Designing a minibinder against a bacterial Asp/Glu racemase

The binder covers a stretch of this Asp/Glu racemase that runs from loops of mixed charge to a largely acidic patch of helices with some exposed hydrophobic side chains. All structures and binding effects here are computed rather than measured, and may be mistaken.

Target sequence: MRYGWRARIGHIAPAILDTSAEEFRKLLPDGVLHVGLTISEPIQTLGAEQAAAAFERMVEAGKRLAREQVDAIVCGGAPVALSRGPNGDAELADLLRRETGLPVVTANGAVVDALQLLGARSLVAVSPFLESRNQEIGKFLAASGFRVLATRGLGLVNNIDFATQSAEAAYDLARQTAAAHPEAEAIYIACPRWPVVDIIAALEADTGKPVVAAAAAMVWGALRALGIGKSRPGYGRLLESLRSSAAPPAGRGL

Starting binder: MKKNLTKEEAKEEILRLAKESFEASEEILKTQSKALEKLIKDYFKNPSKGNREQFLIDMKEIFIDTKNRLMAVIVRFKLQARQALLGIKK

Predicted complex (target, then binder):
Amino acid sequence: MRYGWRARIGHIAPAILDTSAEEFRKLLPDGVLHVGLTISEPIQTLGAEQAAAAFERMVEAGKRLAREQVDAIVCGGAPVALSRGPNGDAELADLLRRETGLPVVTANGAVVDALQLLGARSLVAVSPFLESRNQEIGKFLAASGFRVLATRGLGLVNNIDFATQSAEAAYDLARQTAAAHPEAEAIYIACPRWPVVDIIAALEADTGKPVVAAAAAMVWGALRALGIGKSRPGYGRLLESLRSSAAPPAGRGL
Amino acid sequence: MKKNLTKEEAKEEILRLAKESFEASEEILKTQSKALEKLIKDYFKNPSKGNREQFLIDMKEIFIDTKNRLMAVIVRFKLQARQALLGIKK
Repeated sequence: MRYGWRARIGHIAPAILDTSAEEFRKLLPDGVLHVGLTISEPIQTLGAEQAAAAFERMVEAGKRLAREQVDAIVCGGAPVALSRGPNGDAELADLLRRETGLPVVTANGAVVDALQLLGARSLVAVSPFLESRNQEIGKFLAASGFRVLATRGLGLVNNIDFATQSAEAAYDLARQTAAAHPEAEAIYIACPRWPVVDIIAALEADTGKPVVAAAAAMVWGALRALGIGKSRPGYGRLLESLRSSAAPPAGRGL
Repeated sequence: MKKNLTKEEAKEEILRLAKESFEASEEILKTQSKALEKLIKDYFKNPSKGNREQFLIDMKEIFIDTKNRLMAVIVRFKLQARQALLGIKK
């Protein structure tokens, strides 16, 4: 059995310390290869000039991944895309699709699509971030048509702190936030570097609500875009949906 | 979430959770064994050179999926047991 025999997924990550790659590897079915390329910048504190430069590096990373013959591109670095305004996520995706001819999935786009698939109109969100970043997350989701009942965070700022934060901390925060808002139809766990995919199923069972973790949404979006209809048991309802949607995700007459 | 438990109550809760976890694990193994049996029977209804490699891949994936489902049971037990321990009275 050779690596990448089913597919190769190119993943643009914002920083060298990228634990989202480990989350991807847990979620990807056999034969799907993760091909990561980092832009090597801490993107959380960039000014406007640095954010514009980081955006350009993300576009170049996608073109490099295309030359390596990946089958799809998944973009991390949501803050960089959003620094271009409310349409920055869509602009990045459209530019990369045009430049590469490949399917492109963005972190924020995948989260919106995942929540819509699960039928959620209201939600709570948790993150490792400061309140200002939580407010940005809430604004994005509200602009995408969701009723955001609460956003809660751990108040962390540095990539190493997100990456080394425990899954138990995410479970506790998400469960407490959902309990405060029993009408919420879903739970969003932000930050693809927070190592949380292993607790998704437990959190769903214990809250009775679907859970969308950022890394899981990105993987789900990529597999759906490639028409890979493999179920991912043990990682929650979102990944399970791939088995019931073996037909291409386009949906017209299929 | 349970709070204000005695040490004995927490022990009893964790014993109950452990029993439920092994029962869930037994059910997963039974379900996955039936899925493997069905996969094998279905392949031999219409065996072909073109389908042989996919059949072998699909068999391997049932075992990988079984591992993932069992791991989810283990993680849930650990989280629930942790909640019981955190709920013990001072």

The binder's second helix lies across this surface, with positions 57 to 72 along the loops and 75 to 83 over the helical patch. Each mutant is made from, and compared with, the parent sequence, meaning the best design so far.

What happens when the binder takes Met1 to Tyr, Glu61 to His and Arg76 to Tyr?

Prediction: The mutant is far less likely to bind, by the model, and cannot be placed reliably. In the parent, Glu61 forms salt bridges with target Arg6 and Lys230, and Arg76 with target Asp206. Removing complementary charges in both regions may explain the loss.

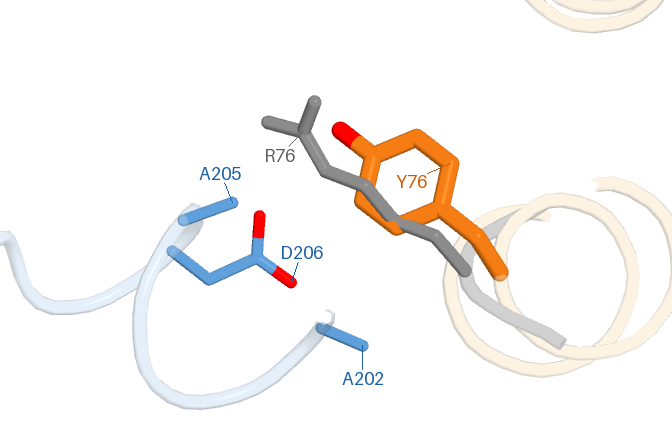
Arg76 to Tyr is overlaid on the parent's pose, with the old side chain gray, the new one orange, and target Ala202, Ala205 and Asp206 blue. Dashes in these pictures mark polar contacts in a single prediction; the discussion ignores those that don't recur across predictions.

How do Glu61 to Phe, Arg76 to Glu and Gln80 to His fare?

Prediction: Predicted affinity falls steeply, with no dependable binding arrangement. The same salt bridges are given up, and Gln80, which hydrogen-bonds to target Asp206, is replaced. An acid at binder position 76 might also repel that aspartate.

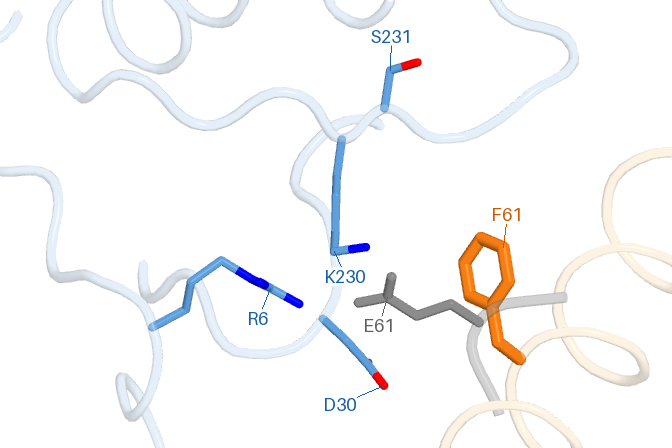
Glu61 to Phe is shown with target Arg6, Asp30 and Lys230.

What is the effect of Ile57 to Phe with Leu79 to Phe?

Prediction: The pair is predicted to destabilize the complex greatly, leaving its geometry uncertain. Binder Ile57 normally rests against target Trp5, and Leu79 against target Tyr171 and Ile199. Phenylalanine is also hydrophobic, so its bulk or shape may be unsuitable at one or both sites.

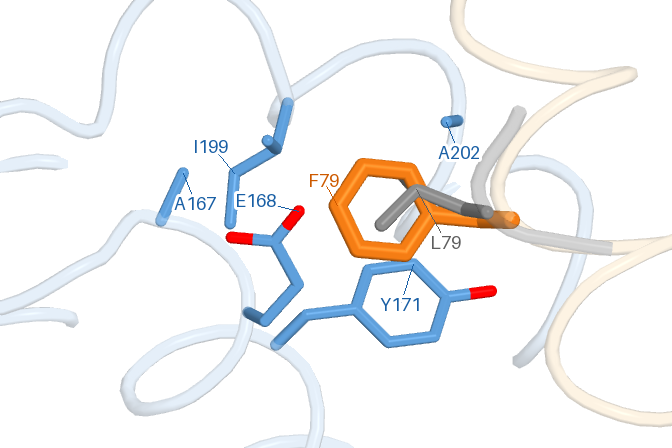
Leu79 to Phe appears among target Glu168, Tyr171 and Ile199.

What follows from Met1 to Gln, Arg76 to Met and Gln83 to Arg?

Prediction: This is a poorer predicted binder, without a trustworthy placement. Methionine cannot keep Arg76's salt bridge. Binder Gln83 hydrogen-bonds to target Asp172, and an arginine in its place might be repelled by nearby target Arg175.

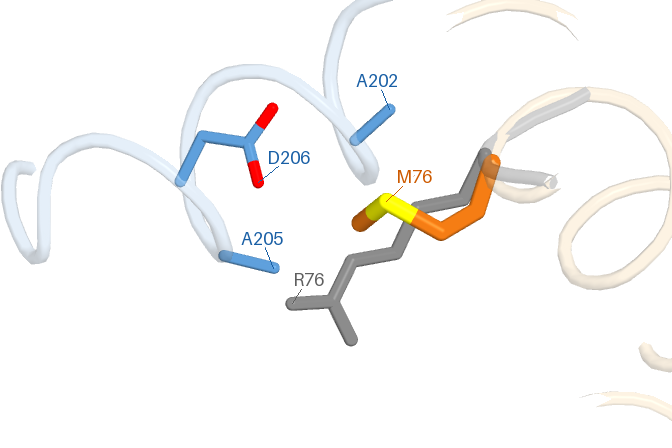
Arg76 to Met is drawn beside target Ala202, Ala205 and Asp206.

How does the binder respond to Met1 to Leu, Gln80 to Arg and Gln83 to Glu?

Prediction: These substitutions are predicted to boost binding, and the mutant becomes the parent sequence. Arg80 turns a hydrogen bond with target Asp206 into a salt bridge, despite lying near the target's positive Arg175. Glu83 leaves target Tyr171 and Asp172 to pair with that arginine, while Leu1, in the binder's terminal loop, only grazes the surface. The charge pairing plausibly helps, though no substitution is tested alone.

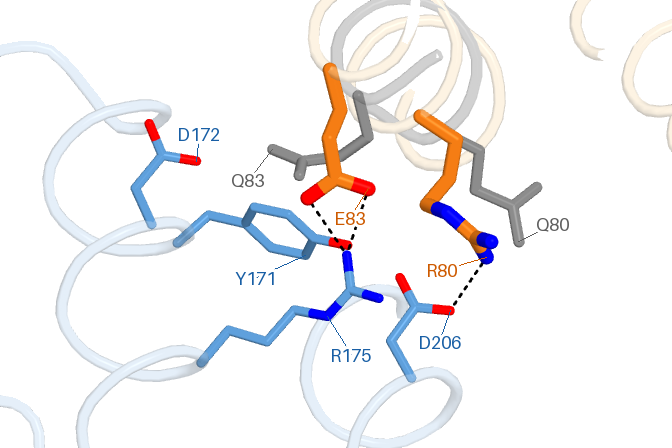
Gln83 to Glu and Gln80 to Arg face target Tyr171, Asp172, Arg175 and Asp206.

What do Ala35 to Lys, Arg69 to Tyr and Glu83 to Gln do?

Prediction: Predicted affinity holds about level, and the parent stays. Lys35, on the binder's first helix, gains a hydrogen bond to the backbone of target Ala246 but approaches the target's positive Arg243. Tyr69 keeps target Pro233 and adds Pro248, while Gln83 trades the salt bridge for hydrogen bonds to target Asp172 and Arg175. Gains and losses may cancel.

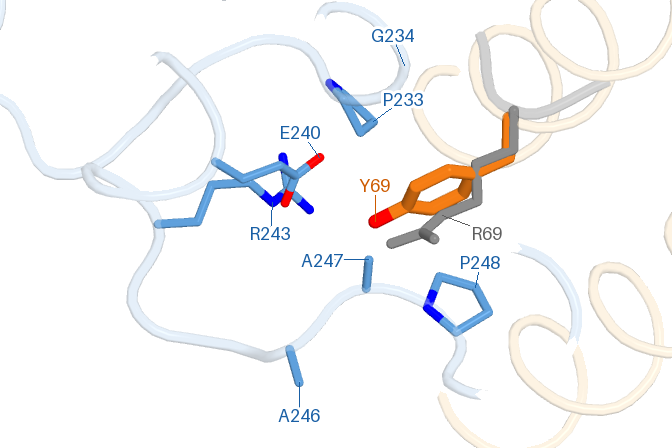
Arg69 to Tyr is shown near target Pro233, Arg243 and Pro248.

What comes of Ile64 to Asn, Met71 to Lys and Val75 to Ile?

Prediction: The mutant is a better predicted binder, and all three substitutions are carried forward. Where Ile64 only brushes target Arg232, Asn64 hydrogen-bonds to target Asp30. Met71 has no steady partner, whereas Lys71 forms a salt bridge with target Asp198. Binder position 75 shifts its packing from target Ile199 to Asp198. Giving these target acids polar partners may underlie the gain.

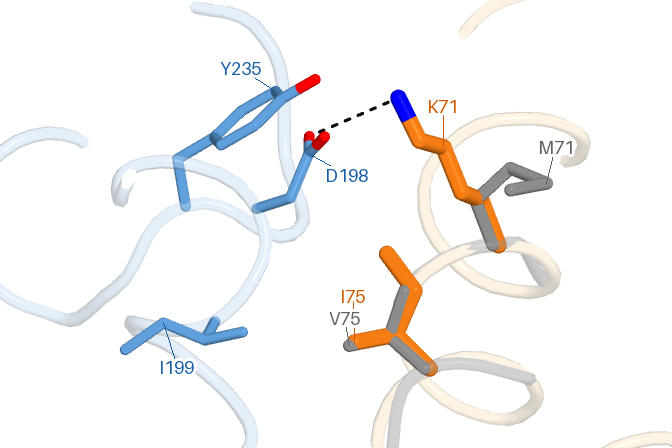
Val75 to Ile and Met71 to Lys appear with target Asp198, Ile199 and Tyr235.

How does a mutant with Asn64 to Thr, Asn68 to Thr and Arg76 to Phe compare?

Prediction: The combination is predicted to diminish binding sharply. Thr64 loses the hydrogen bond to target Asp30, and binder Lys60 loses its salt bridge there. Phe76 retains target Ala202 but gives up Ala205 and Asp206. Thr68's added contact with target Tyr235 apparently cannot compensate.

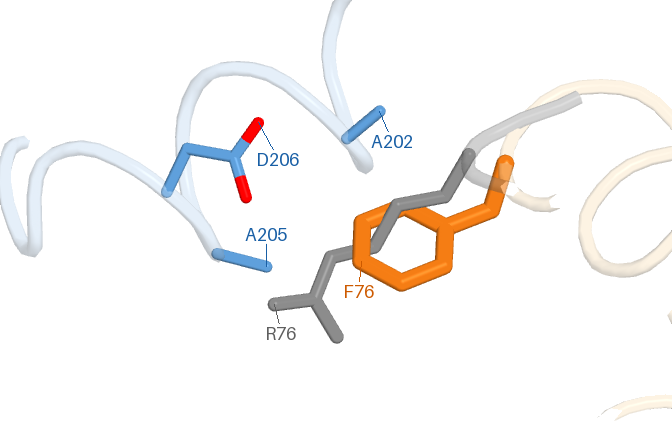
Arg76 to Phe is pictured with target Ala202, Ala205 and Asp206.

What results from Asn68 to Asp, Ile75 to Tyr and Arg82 to Tyr?

Prediction: By the model, binding becomes much less likely. Asp68 gains a salt bridge with target Arg232, but the binder shifts and its Lys71 parts from target Asp198. Tyr82 keeps neither the arginine's packing against target Glu168 nor its salt bridge with Asp172. Bulky Tyr75, against target Asp198 and Ile199, may contribute to the shift.

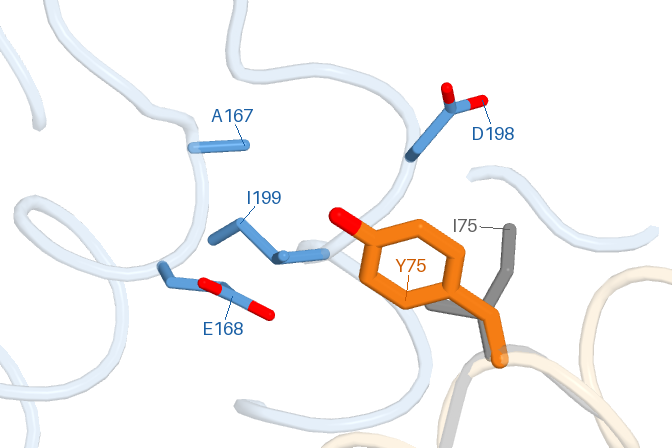
Ile75 to Tyr is drawn with target Glu168, Asp198 and Ile199.

What if Arg80 to Val accompanies Arg82 to Tyr?

Prediction: This is a far poorer predicted binder, with no convincing docked structure. The parent's arginines pair with target Asp206 and Asp172 respectively, so neutral replacements probably match this acidic patch less well.

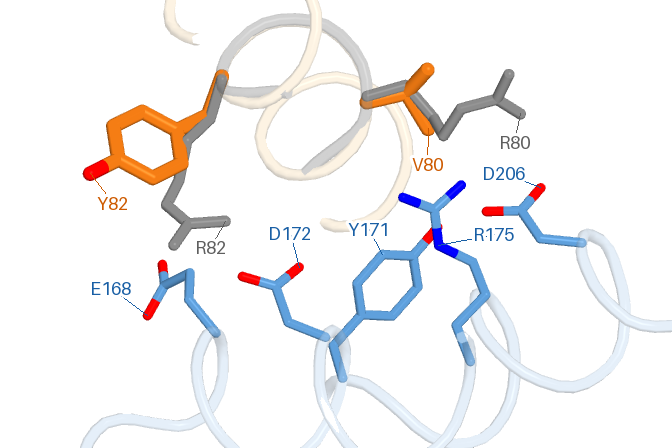
Arg80 to Val and Arg82 to Tyr are shown with target Glu168, Asp172, Arg175 and Asp206.

How do Leu1 to Asp, Asn68 to Val and Arg69 to Ile affect the complex?

Prediction: Its modelled stability is about the same, so the parent is retained. Asp1 largely withdraws from target Arg175 and Gln176. Val68 moves from target Pro233 to Arg232 and Tyr235, and Ile69 stays against that proline. Binder Lys60 loses its salt bridge with target Asp30, which suggests that this pair is dispensable.

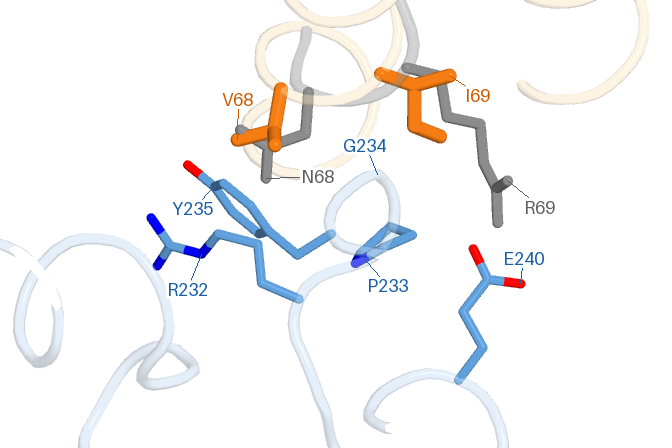
Asn68 to Val and Arg69 to Ile lie by target Arg232, Pro233 and Tyr235.

What is expected of Ile75 to Tyr with Arg76 to Lys?

Prediction: Computed affinity falls a long way, and the binder's position becomes uncertain. Lysine keeps the charge but lacks the reach and flat end of Arg76, which lies across target Ala202 and Ala205 to meet Asp206. Tyrosine may also crowd the site by target Asp198. Either could be responsible.

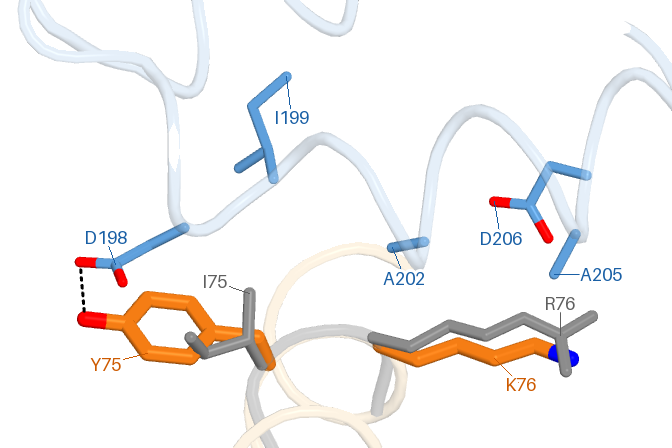
Arg76 to Lys and Ile75 to Tyr appear with target Asp198, Ile199, Ala202 and Asp206.

Where do Leu1 to Ala, Ile57 to Leu and Arg82 to Val leave the design?

Prediction: They are predicted to destabilize the complex severely. Leu57 still meets target Trp5, but Ala1 loses target Arg175 and Gln176, and Val82 loses target Glu168 and Asp172. Since Asp1 is tolerated with little contact, the missing Arg82 is the likelier cause.

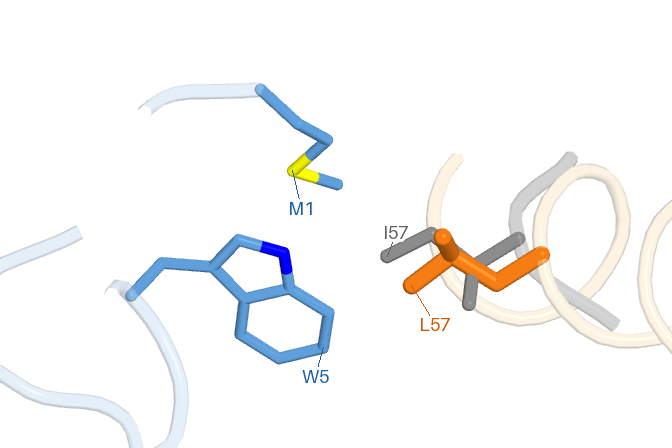
Ile57 to Leu is shown beside target Met1 and Trp5.

What happens with Arg69 to Met, Arg80 to Phe and Glu83 to Gln?

Prediction: The mutant is about as likely to bind, by the model, and is not carried forward. Met69 stays on target Pro233, Phe80 lies against target Ala205 and Asp206, and Gln83 hydrogen-bonds to target Asp172 and Arg175. Binder positions 76, 80 and 83 all lose their salt bridges, so packing and hydrogen bonds can apparently stand in for them.

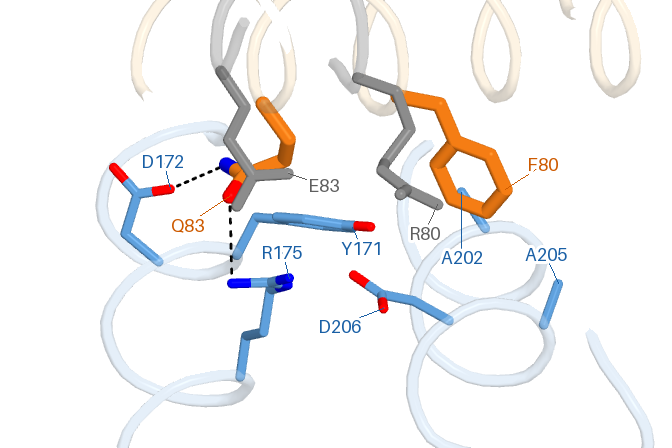
Arg80 to Phe and Glu83 to Gln face target Asp172, Arg175, Ala205 and Asp206.

How do Arg69 to Gln and Gly87 to Ala compare with the parent?

Prediction: Predicted affinity rises, and both substitutions are kept. Gln69 holds target Pro233 without putting a positive charge near target Arg243. Ala87 has no steady target contact but may firm up the second helix. Binder Asn68 moves from target Pro233 to Tyr235, while Asn64 and Asp65 lose their bonds to target Asp30 and Arg243. Other neutral residues at position 69 bring no gain in their mutants, so the contacts do not fully explain this result.

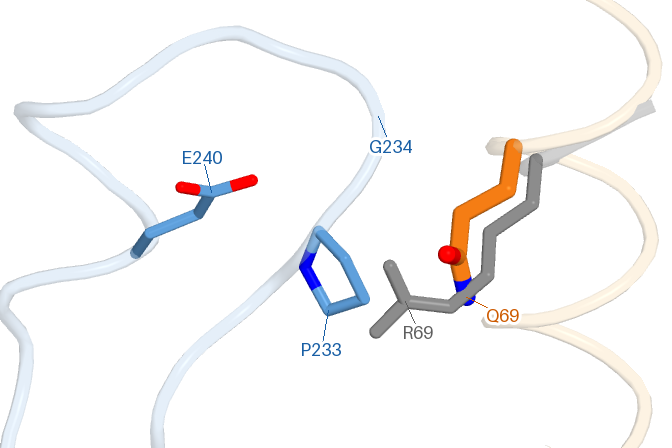
Arg69 to Gln is drawn with target Pro233, Gly234 and Glu240.

This mutant is the best design overall and a far better predicted binder than the start. It carries Leu1, Asn64, Gln69, Lys71, Ile75, Arg80, Glu83 and Ala87.

Final binder: LKKNLTKEEAKEEILRLAKESFEASEEILKTQSKALEKLIKDYFKNPSKGNREQFLIDMKEIFNDTKNQLKAVIIRFKLRAREALLAIKK

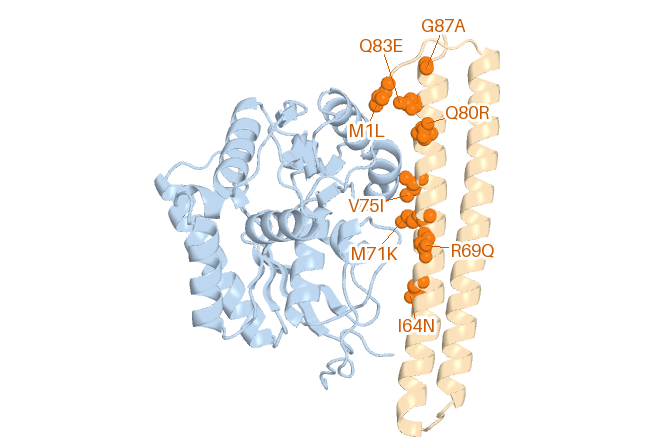
The final complex shows the target in pale blue, the binder in pale orange and the side chains changed from the start as orange spheres.

The predictions favor a helix that offers positive side chains to the target's acidic patch: Lys71 for Asp198, Arg76 and Arg80 for Asp206, and Arg82 for Asp172. Arg76 and Arg82 look most worth keeping, as every mutant replacing either fares worse, though always alongside other substitutions. Binder position 80 also accepts phenylalanine in one combination, and position 83 suits glutamate or glutamine facing target Arg175.

Along the target's loops, the predictions favor keeping binder Glu61 by target Arg6 and Lys230, while binder positions 68 and 69 tolerate variety. Medium-sized aliphatic side chains suit binder position 57, against target Trp5, and positions 75 and 79, around target Ile199. The changes to avoid appear to be aromatic rings at those three positions and replacement of the charged residues at 61, 76 and 82.